# Side-chain replacements in a minibinder against RsfS

## The starting design and its footprint

The starting design is a helical minibinder of 79 residues, modelled against the ribosomal silencing factor RsfS from an unclassified Candidatus Omnitrophota bacterium. All structures and binding outcomes here are computed predictions, and none comes from an assay.

Target sequence: MKLIIESRHRALRAARAAREKQAEDVMLMDVRAHSGVTDFFLLATASSTRQIAAIAEWVEHELRQCGGRVLHIEGLTEPKPAKRRTISLASRALAWPGGDGLSWVLMDCGDLVVHVFNPPAREFYQLEHLWADAPRIPVE

Starting binder sequence: HLEGRTVEEAAEVIYEMMREPAIRWHIERAFKYYARLFRGMSREELLRRFREALEERGAEDIEEIVERFRRAVEEVRSQ

The two are predicted to dock like this:
């Protein structure tokens, strides 16, 4: 009981942190009955590499304030643009037209996993569709 | 999300998910989701198109990927 309430609280705080940094399409999903490996997924979309980094940093800061911590971060480095302009959806989704090559960041917080995508990556992976049966938690 | 995905697009997404460590958290869910999405297609046709898409992409580990998808299709259709 207490641990579940704390996890939900931390997840909501992370979601609000993303919103405070003007992330779009913020979605918090309760995957406790569906995932088996985490309690919540947070999805967010950002328009630039700087915004992705700002969202990730603020989320980490807010989690630390409520007893959480980030165990692992991927994708917070400089972009790696595709060398080939292939017809594959992956190449188009990962190629950032504005010169920003960073397409996503993942923050593994244990009971919460956060993804921040640029718009092409959000559309390519459509992770919210994979978890459409998981309840959404409103983010105020 | 305004339009559904083809079998070929699903194969591309799955292949790229397997290559991205951060995204492959969702890979088992993706196999089941796409297996469910294409329930209206015969199993034989679905697996053939899925394999052909991976072959055209030049994917590595095609046999492993196709087998994992086949198992997901079998699981989803067995209820």
């Amino acid at each position: 009981m207490k641990l579940i309430i704390e996890s939900r609280h931390r997840a909501l705080r992370a979601a609000r942190a993303a919103r405070e940094k003007q992330a779009e399409d913020v979605m918090l999903m309760d995957v406790r009955a569906h995932s088996g490996v985490t309690d919540f997924f947070l999805l967010a979309t950002a328009s630039s590499t700087r915004q992705i980094a700002a969202i990730a940093e603020w989320v980490e800061h807010e989690l630390r304030q409520c007893g959480g911590r980030v165990l692992h971060i991927e994708g917070l480095t400089e972009p790696k643009p595709a060398k080939r302009r292939t017809i594959s959806l992956a190449s188009r989704a990962l190629a950032w037209p504005g010169g920003d090559g960073l397409s996503w960041v993942l923050m593994d917080c244990g009971d919460l996993v956060v993804h921040v995508f640029n718009p092409p990556a959000r559309e390519f992976y459509q992770l919210e569709h994979l978890w459409a049966d998981a309840p959404r938690i409103p983010v105020e | 999300h305004l339009e559904g995905r083809t079998v070929e697009e699903a194969a591309e997404v799955i292949y790229e998910m397997m290559r991205e460590p951060a995204i492959r958290w969702h890979i088992e869910r993706a196999f089941k989701y796409y297996a469910r999405l294409f329930r209206g297609m015969s199993r034989e046709e679905l697996l053939r198109r899925f394999r052909e898409a991976l072959e055209e992409r030049g994917a590595e580990d095609i046999e492993e990927i196709v087998e994992r998808f086949r198992r997901a299709v079998e699981e989803v259709r067995s209820q």

The binder's first helix lies along target Phe124 and Tyr125. The central loop that follows covers target strand residues including Trp104, Leu106 and His115, and the second helix rests against target His129, Leu130 and Trp131. Each variant is compared with the template, the best design up to that point. Replacements are always in the binder.

## The central loop and flanking helices

In the Arg5→Ile, Arg29→Gln, Tyr33→Phe variant, predicted binding is much weaker than in the template. Ile5 gives up the arginine's hydrogen bonds to the backbone of target Glu123 and Phe124, and Gln29 loses a salt bridge to target Asp133. Phe33 keeps the tyrosine's contacts. The lost polar links may account for the drop.

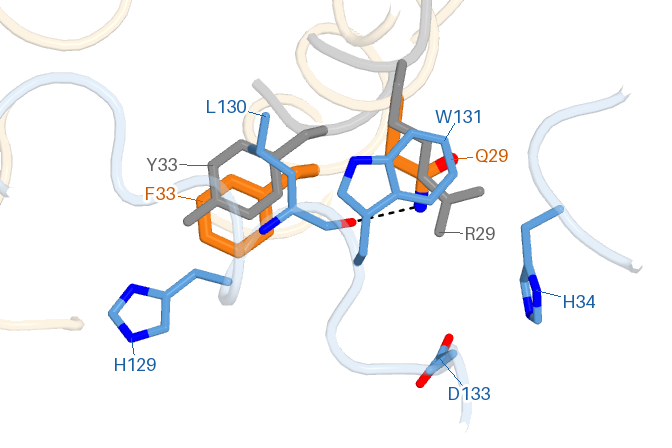
Arg29→Gln and Tyr33→Phe near target His129, Leu130, Trp131 and Asp133, with old side chains gray, new ones orange and target residues blue. Dashes in these pictures mark polar contacts in a single prediction; the text goes by what most predictions agree on, which may be fewer bonds.

Introducing Glu12→Arg, Glu20→Asp and Ala22→Val impairs modelled binding. Arg12 loses the hydrogen bond to target Ser88, and position 22 loses its backbone hydrogen bond to target Glu74 as the binder shifts. Asp20 still meets target Trp104.

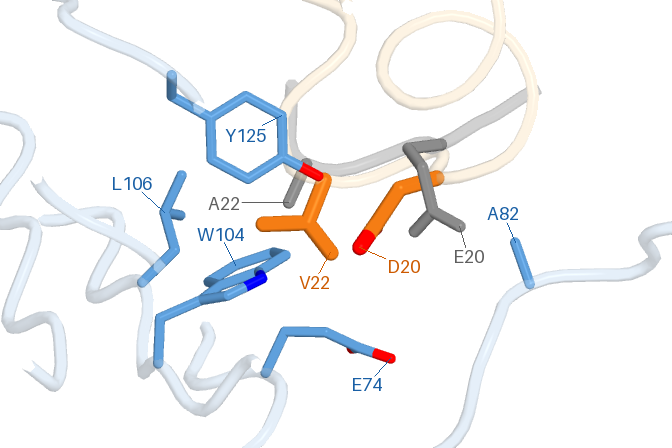
Ala22→Val and Glu20→Asp near target Glu74, Trp104 and Leu106.

The Glu20→Arg, Trp25→Phe variant is predicted to associate about as readily as the template, which is retained. Arg20 leaves target Trp104 for Leu76, Pro79 and Trp96. Phe25 stays against target Val37 and Val113 and trades Asp108 for Leu106, so a smaller ring seems sufficient here.

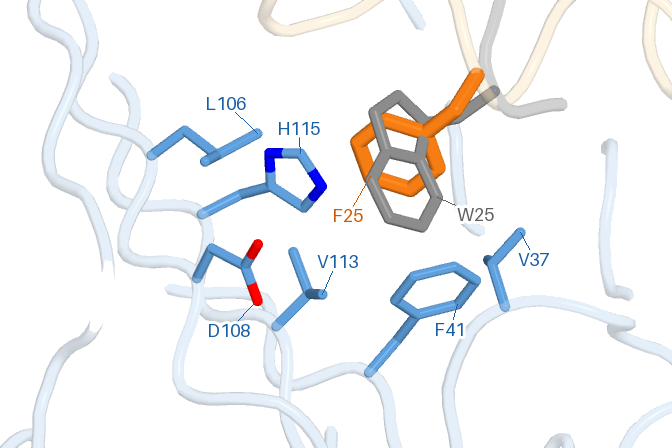
Trp25→Phe among target Val37, Leu106, Asp108 and Val113.

With Glu20→Arg, Trp25→Phe and Arg29→Gln, the binder is expected to grip better, and this variant becomes the template. Only Gln29 separates it from the preceding variant, so glutamine helps in this background. It retains the hydrogen bond to the backbone of target Leu130, making the salt bridge appear dispensable. The binder repositions, with Arg20 against target Trp104, although the contacts do not clearly explain the gain.

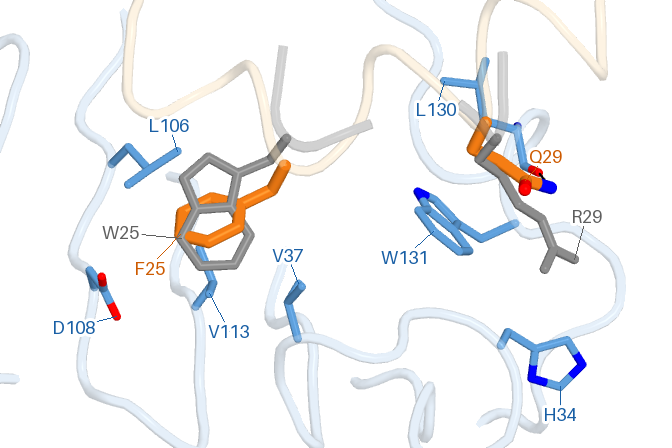
Trp25→Phe and Arg29→Gln near target Val37, Leu106, Val113, Leu130 and Trp131.

In the Arg20→Glu, Phe25→Met variant, predicted binding is about as strong as in the template, which is kept. Glu20 only grazes target Trp104, while Met25 meets target Phe41 and Val113. A flexible hydrophobic chain apparently can stand in for the ring.

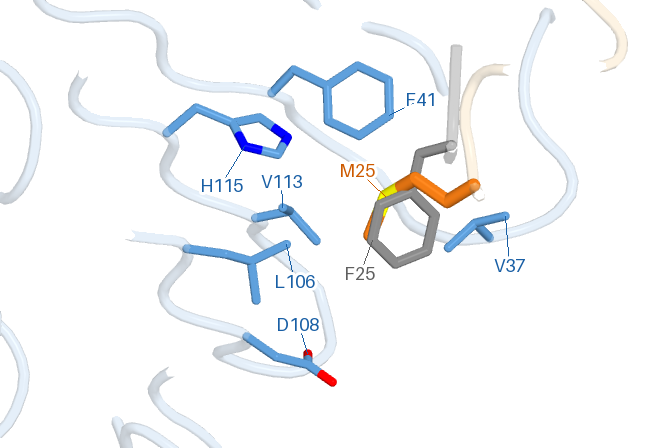
Phe25→Met among target Val37, Phe41, Leu106 and Val113.

Together, His26→Ser and Gln29→Phe severely impair predicted binding. The complex is too uncertain for new contacts to be assigned. In the template, His26 nestles against target Phe41 and Leu127 and hydrogen-bonds to target His115 and Trp131. Serine is probably too short to do the same, and phenylalanine lacks the side-chain hydrogen bonding of Gln29.

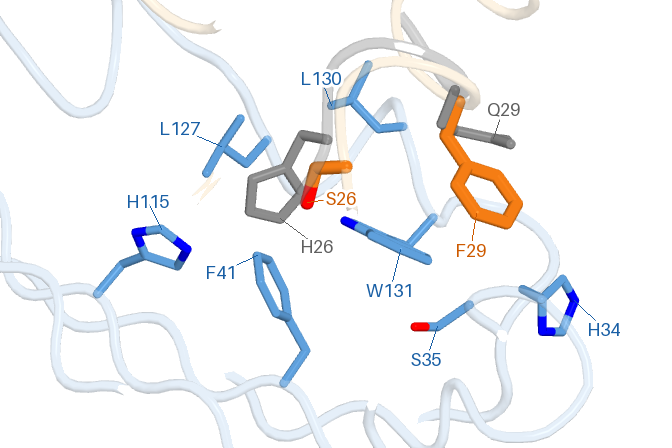
His26→Ser and Gln29→Phe near target Phe41, His115, Leu130 and Trp131.

## The amino terminus and the loop's edges

The His1→Tyr, Arg5→Trp variant is modelled to associate far less readily than the template. Tyr1 only brushes target His129, where histidine made firmer contact. Trp5 still meets target Gln126 but loses the hydrogen bond to the backbone of Glu123, suggesting that bulk is a poor substitute for that link.

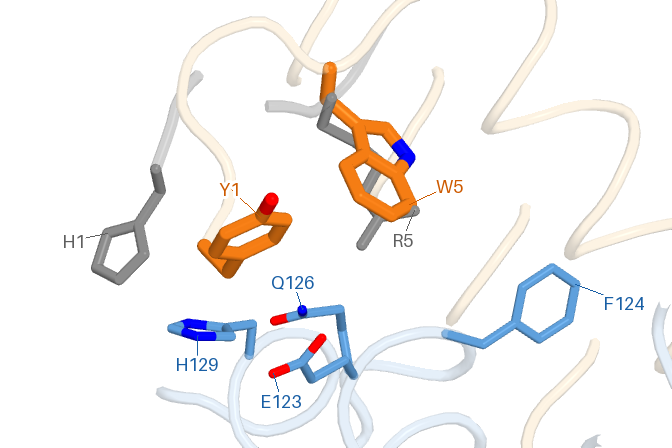
Arg5→Trp and His1→Tyr near target Glu123, Gln126 and His129.

With Val13→Ala, Phe25→Tyr and Glu60→Lys, the predicted grip is much worse. Ala13 no longer reaches target Phe124. Tyr25 gains a hydrogen bond to target Asp108 but leaves Val37 and Val113, and binder Arg5 disengages. Position 60 is off the interface before and after. One new hydrogen bond seems not to repay the lost contacts.

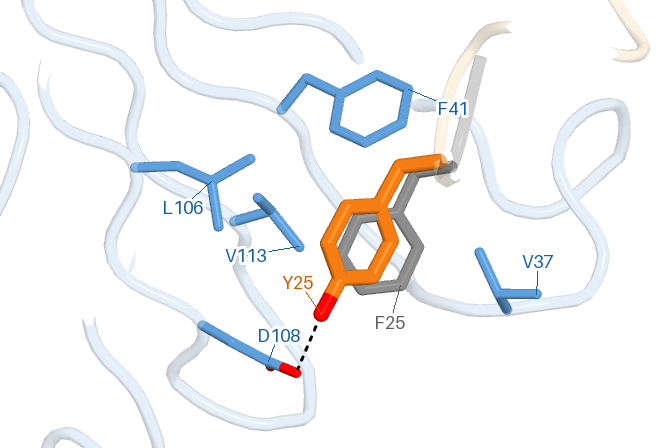
Phe25→Tyr among target Val37, Leu106, Asp108 and Val113.

In the Arg19→Phe, Gln29→Asp variant, computed binding is far weaker. Neither residue at position 19 holds the target. Asp29, shorter and normally unable to donate a side-chain hydrogen bond, loses target Leu130 altogether. Binder His26 also loses its hydrogen bond to target Trp131, so the disturbance appears to spread.

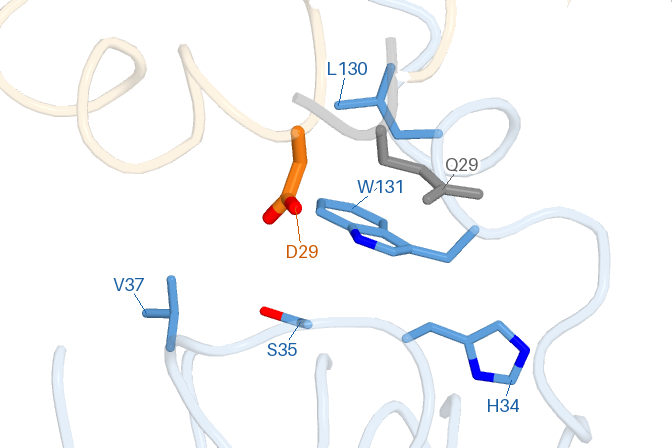
Gln29→Asp near target Leu130 and Trp131.

Introducing Arg5→Phe and Glu12→Gln impairs predicted binding. Gln12 meets target Phe124 as glutamate did, whereas Phe5 forfeits the hydrogen bond to the backbone of target Glu123. That loss is the likelier cause.

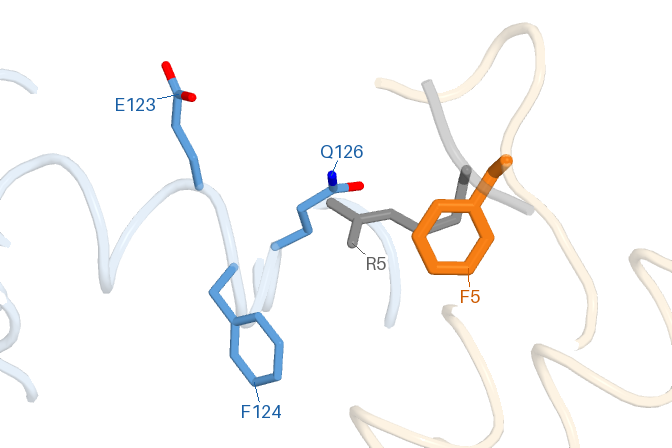
Arg5→Phe near target Glu123, Phe124 and Gln126.

The Arg19→Gln, Arg20→Ile, Pro21→Glu variant is expected to associate much less readily. Gln19 remains unengaged, and Ile20 adds target Leu76 to its Trp104 contact. Glu21 scarcely reaches target Glu74, which proline lay against. Placing like charges together and removing proline's rigidity could both unsettle the loop.

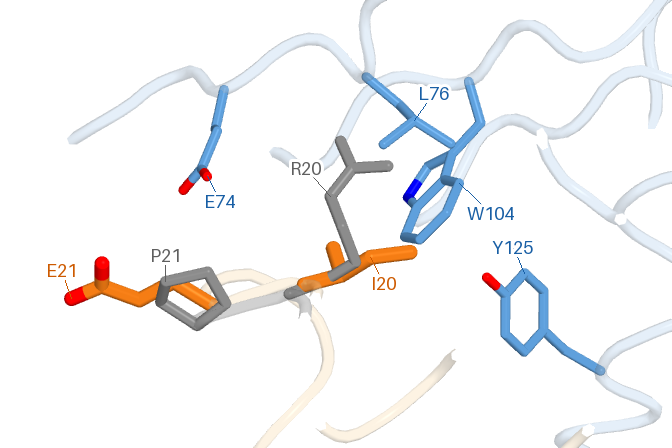
Arg20→Ile and Pro21→Glu near target Glu74, Leu76 and Trp104, with the old binder overlaid on the new pose.

With Leu2→Arg, Arg5→Ile and Ile23→Phe, the modelled grip is better, and all three enter the template. Ile5 again lets go, but Arg2, replacing an unengaged leucine, now hydrogen-bonds to the backbone of target Glu123 and Phe124 and to Gln126. Phe23 reaches target Trp104, His115, Phe117 and Tyr125, where isoleucine had no lasting contact in the template. The relocated arginine and the new aromatic packing may both contribute.

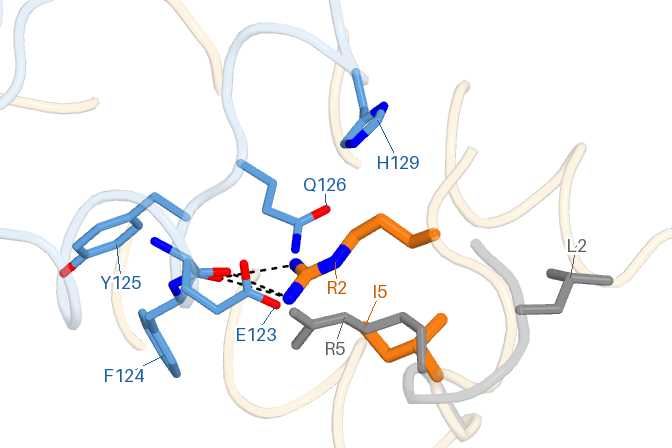
Leu2→Arg and Arg5→Ile near target Glu123, Phe124, Gln126 and His129, with the old binder overlaid on the new pose.

## The strand surface and outlying positions

In the Arg20→Val, Phe25→Tyr, Tyr33→Leu variant, predicted binding is much weaker. No reliable placement emerges, so the cause is unresolved. The replacements disturb three template contacts at once: Arg20 with target Leu76 and Trp104, Phe25 with the patch around target Val37, and Tyr33 with target His129 and Leu130.

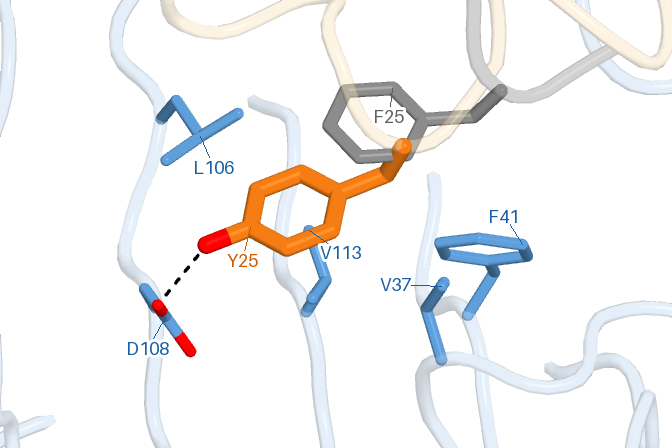
Phe25→Tyr among target Val37, Phe41, Leu106 and Val113.

Introducing Arg2→Met and Ala22→Phe greatly impairs computed binding. Met2 makes none of the arginine's hydrogen bonds. Phe22 touches more of the target than alanine did, but loses the backbone hydrogen bond to target Glu74. Binder Phe23 also leaves target His115, which suggests crowding.

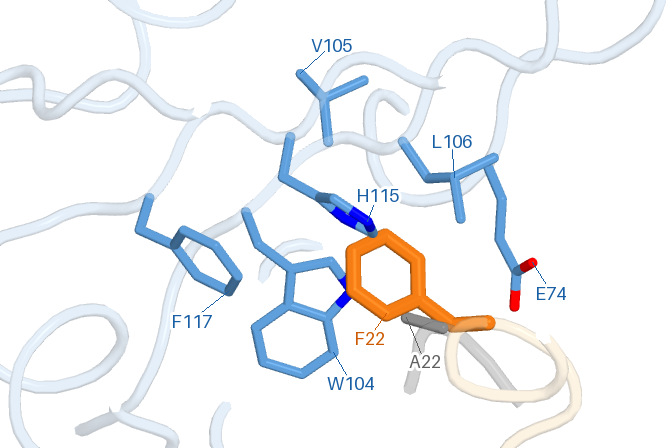
Ala22→Phe near target Glu74, Trp104, Leu106 and His115.

The His1→Gln, Glu28→Lys variant is predicted to associate more readily and becomes the template. The contacts do not explain this: Gln1 loses a backbone hydrogen bond to target His129, and position 28 makes no lasting contact either way. A longer-range charge effect is possible but untested.

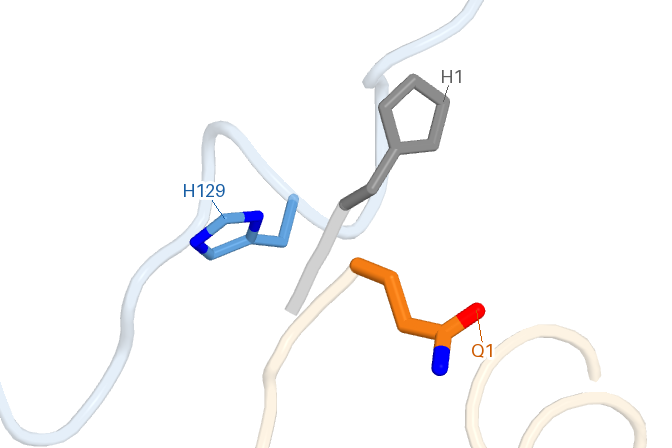
His1→Gln beside target His129.

With Glu12→Pro, Ala22→Tyr and Arg57→Ala, the expected grip is worse. Pro12 loses target Ser88 and most contact with Phe124, and proline may distort the first helix. Tyr22 keeps the backbone hydrogen bond to target Glu74 but trades Trp104 for His72. Binder Arg2 loses its bonds to the target backbone, while position 57 stays off the interface.

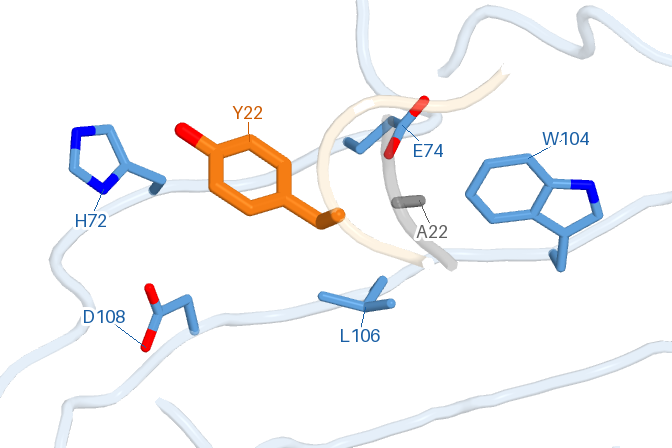
Ala22→Tyr near target His72, Glu74, Trp104 and Leu106.

In the Glu16→Thr, Arg20→Met, Tyr33→His variant, modelled binding is far weaker. Thr16 moves from target Phe124 to Tyr125, Met20 exchanges target Leu76 for Glu74, and His33 keeps target Leu130 but loses His129. Binder Arg2 also loses its hydrogen bond to target Glu123, so the cost may be spread across the interface.

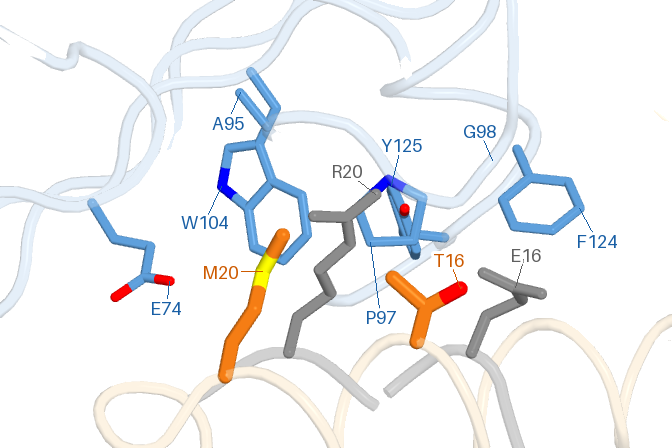
Arg20→Met and Glu16→Thr near target Glu74, Trp104, Phe124 and Tyr125.

## The interface as a whole

The best design is the template carrying His1→Gln, Leu2→Arg, Arg5→Ile, Glu20→Arg, Ile23→Phe, Trp25→Phe, Glu28→Lys and Arg29→Gln. It is predicted to bind far better than the starting design, with a confidently modelled interface.

Final binder sequence: QREGITVEEAAEVIYEMMRRPAFRFHIKQAFKYYARLFRGMSREELLRRFREALEERGAEDIEEIVERFRRAVEEVRSQ

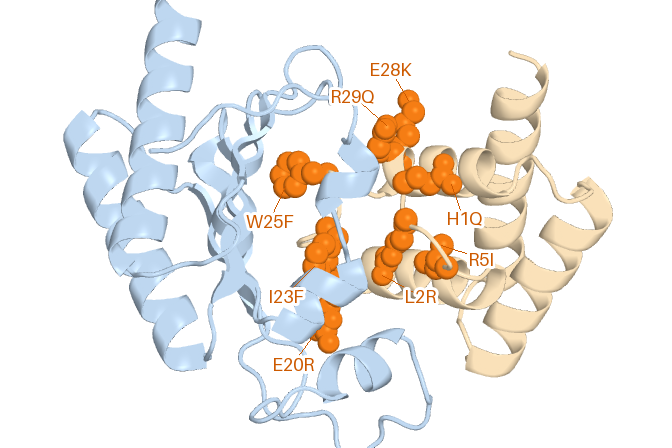
The final complex, with the target pale blue, the binder pale orange and side chains that differ from the start as orange spheres.

Because replacements came in groups, most single-position preferences are inferences. In the binder's central loop, the predictions favor alanine at 22, with its backbone bonded to target Glu74, and phenylalanine at 23 among the target's aromatic residues. They favor a hydrophobic residue at 25 against target Val37 and Val113, and histidine at 26 bonded to target His115 and Trp131. Arg20 and Arg24 border this core, the latter forming salt bridges with target Glu74 and Asp108.

On either side, the predictions favor an amino-terminal arginine, at 2 or 5, that reaches the backbone of target Glu123. They also favor keeping binder Glu12, Val13 and Glu16 against target Phe124, Gln29 bonded to target Leu130, and Tyr33 beside target His129. They weigh against removing that arginine without supplying another, enlarging position 22, or placing proline at 12, glutamate at 21, tyrosine at 25, serine at 26, or aspartate or phenylalanine at 29.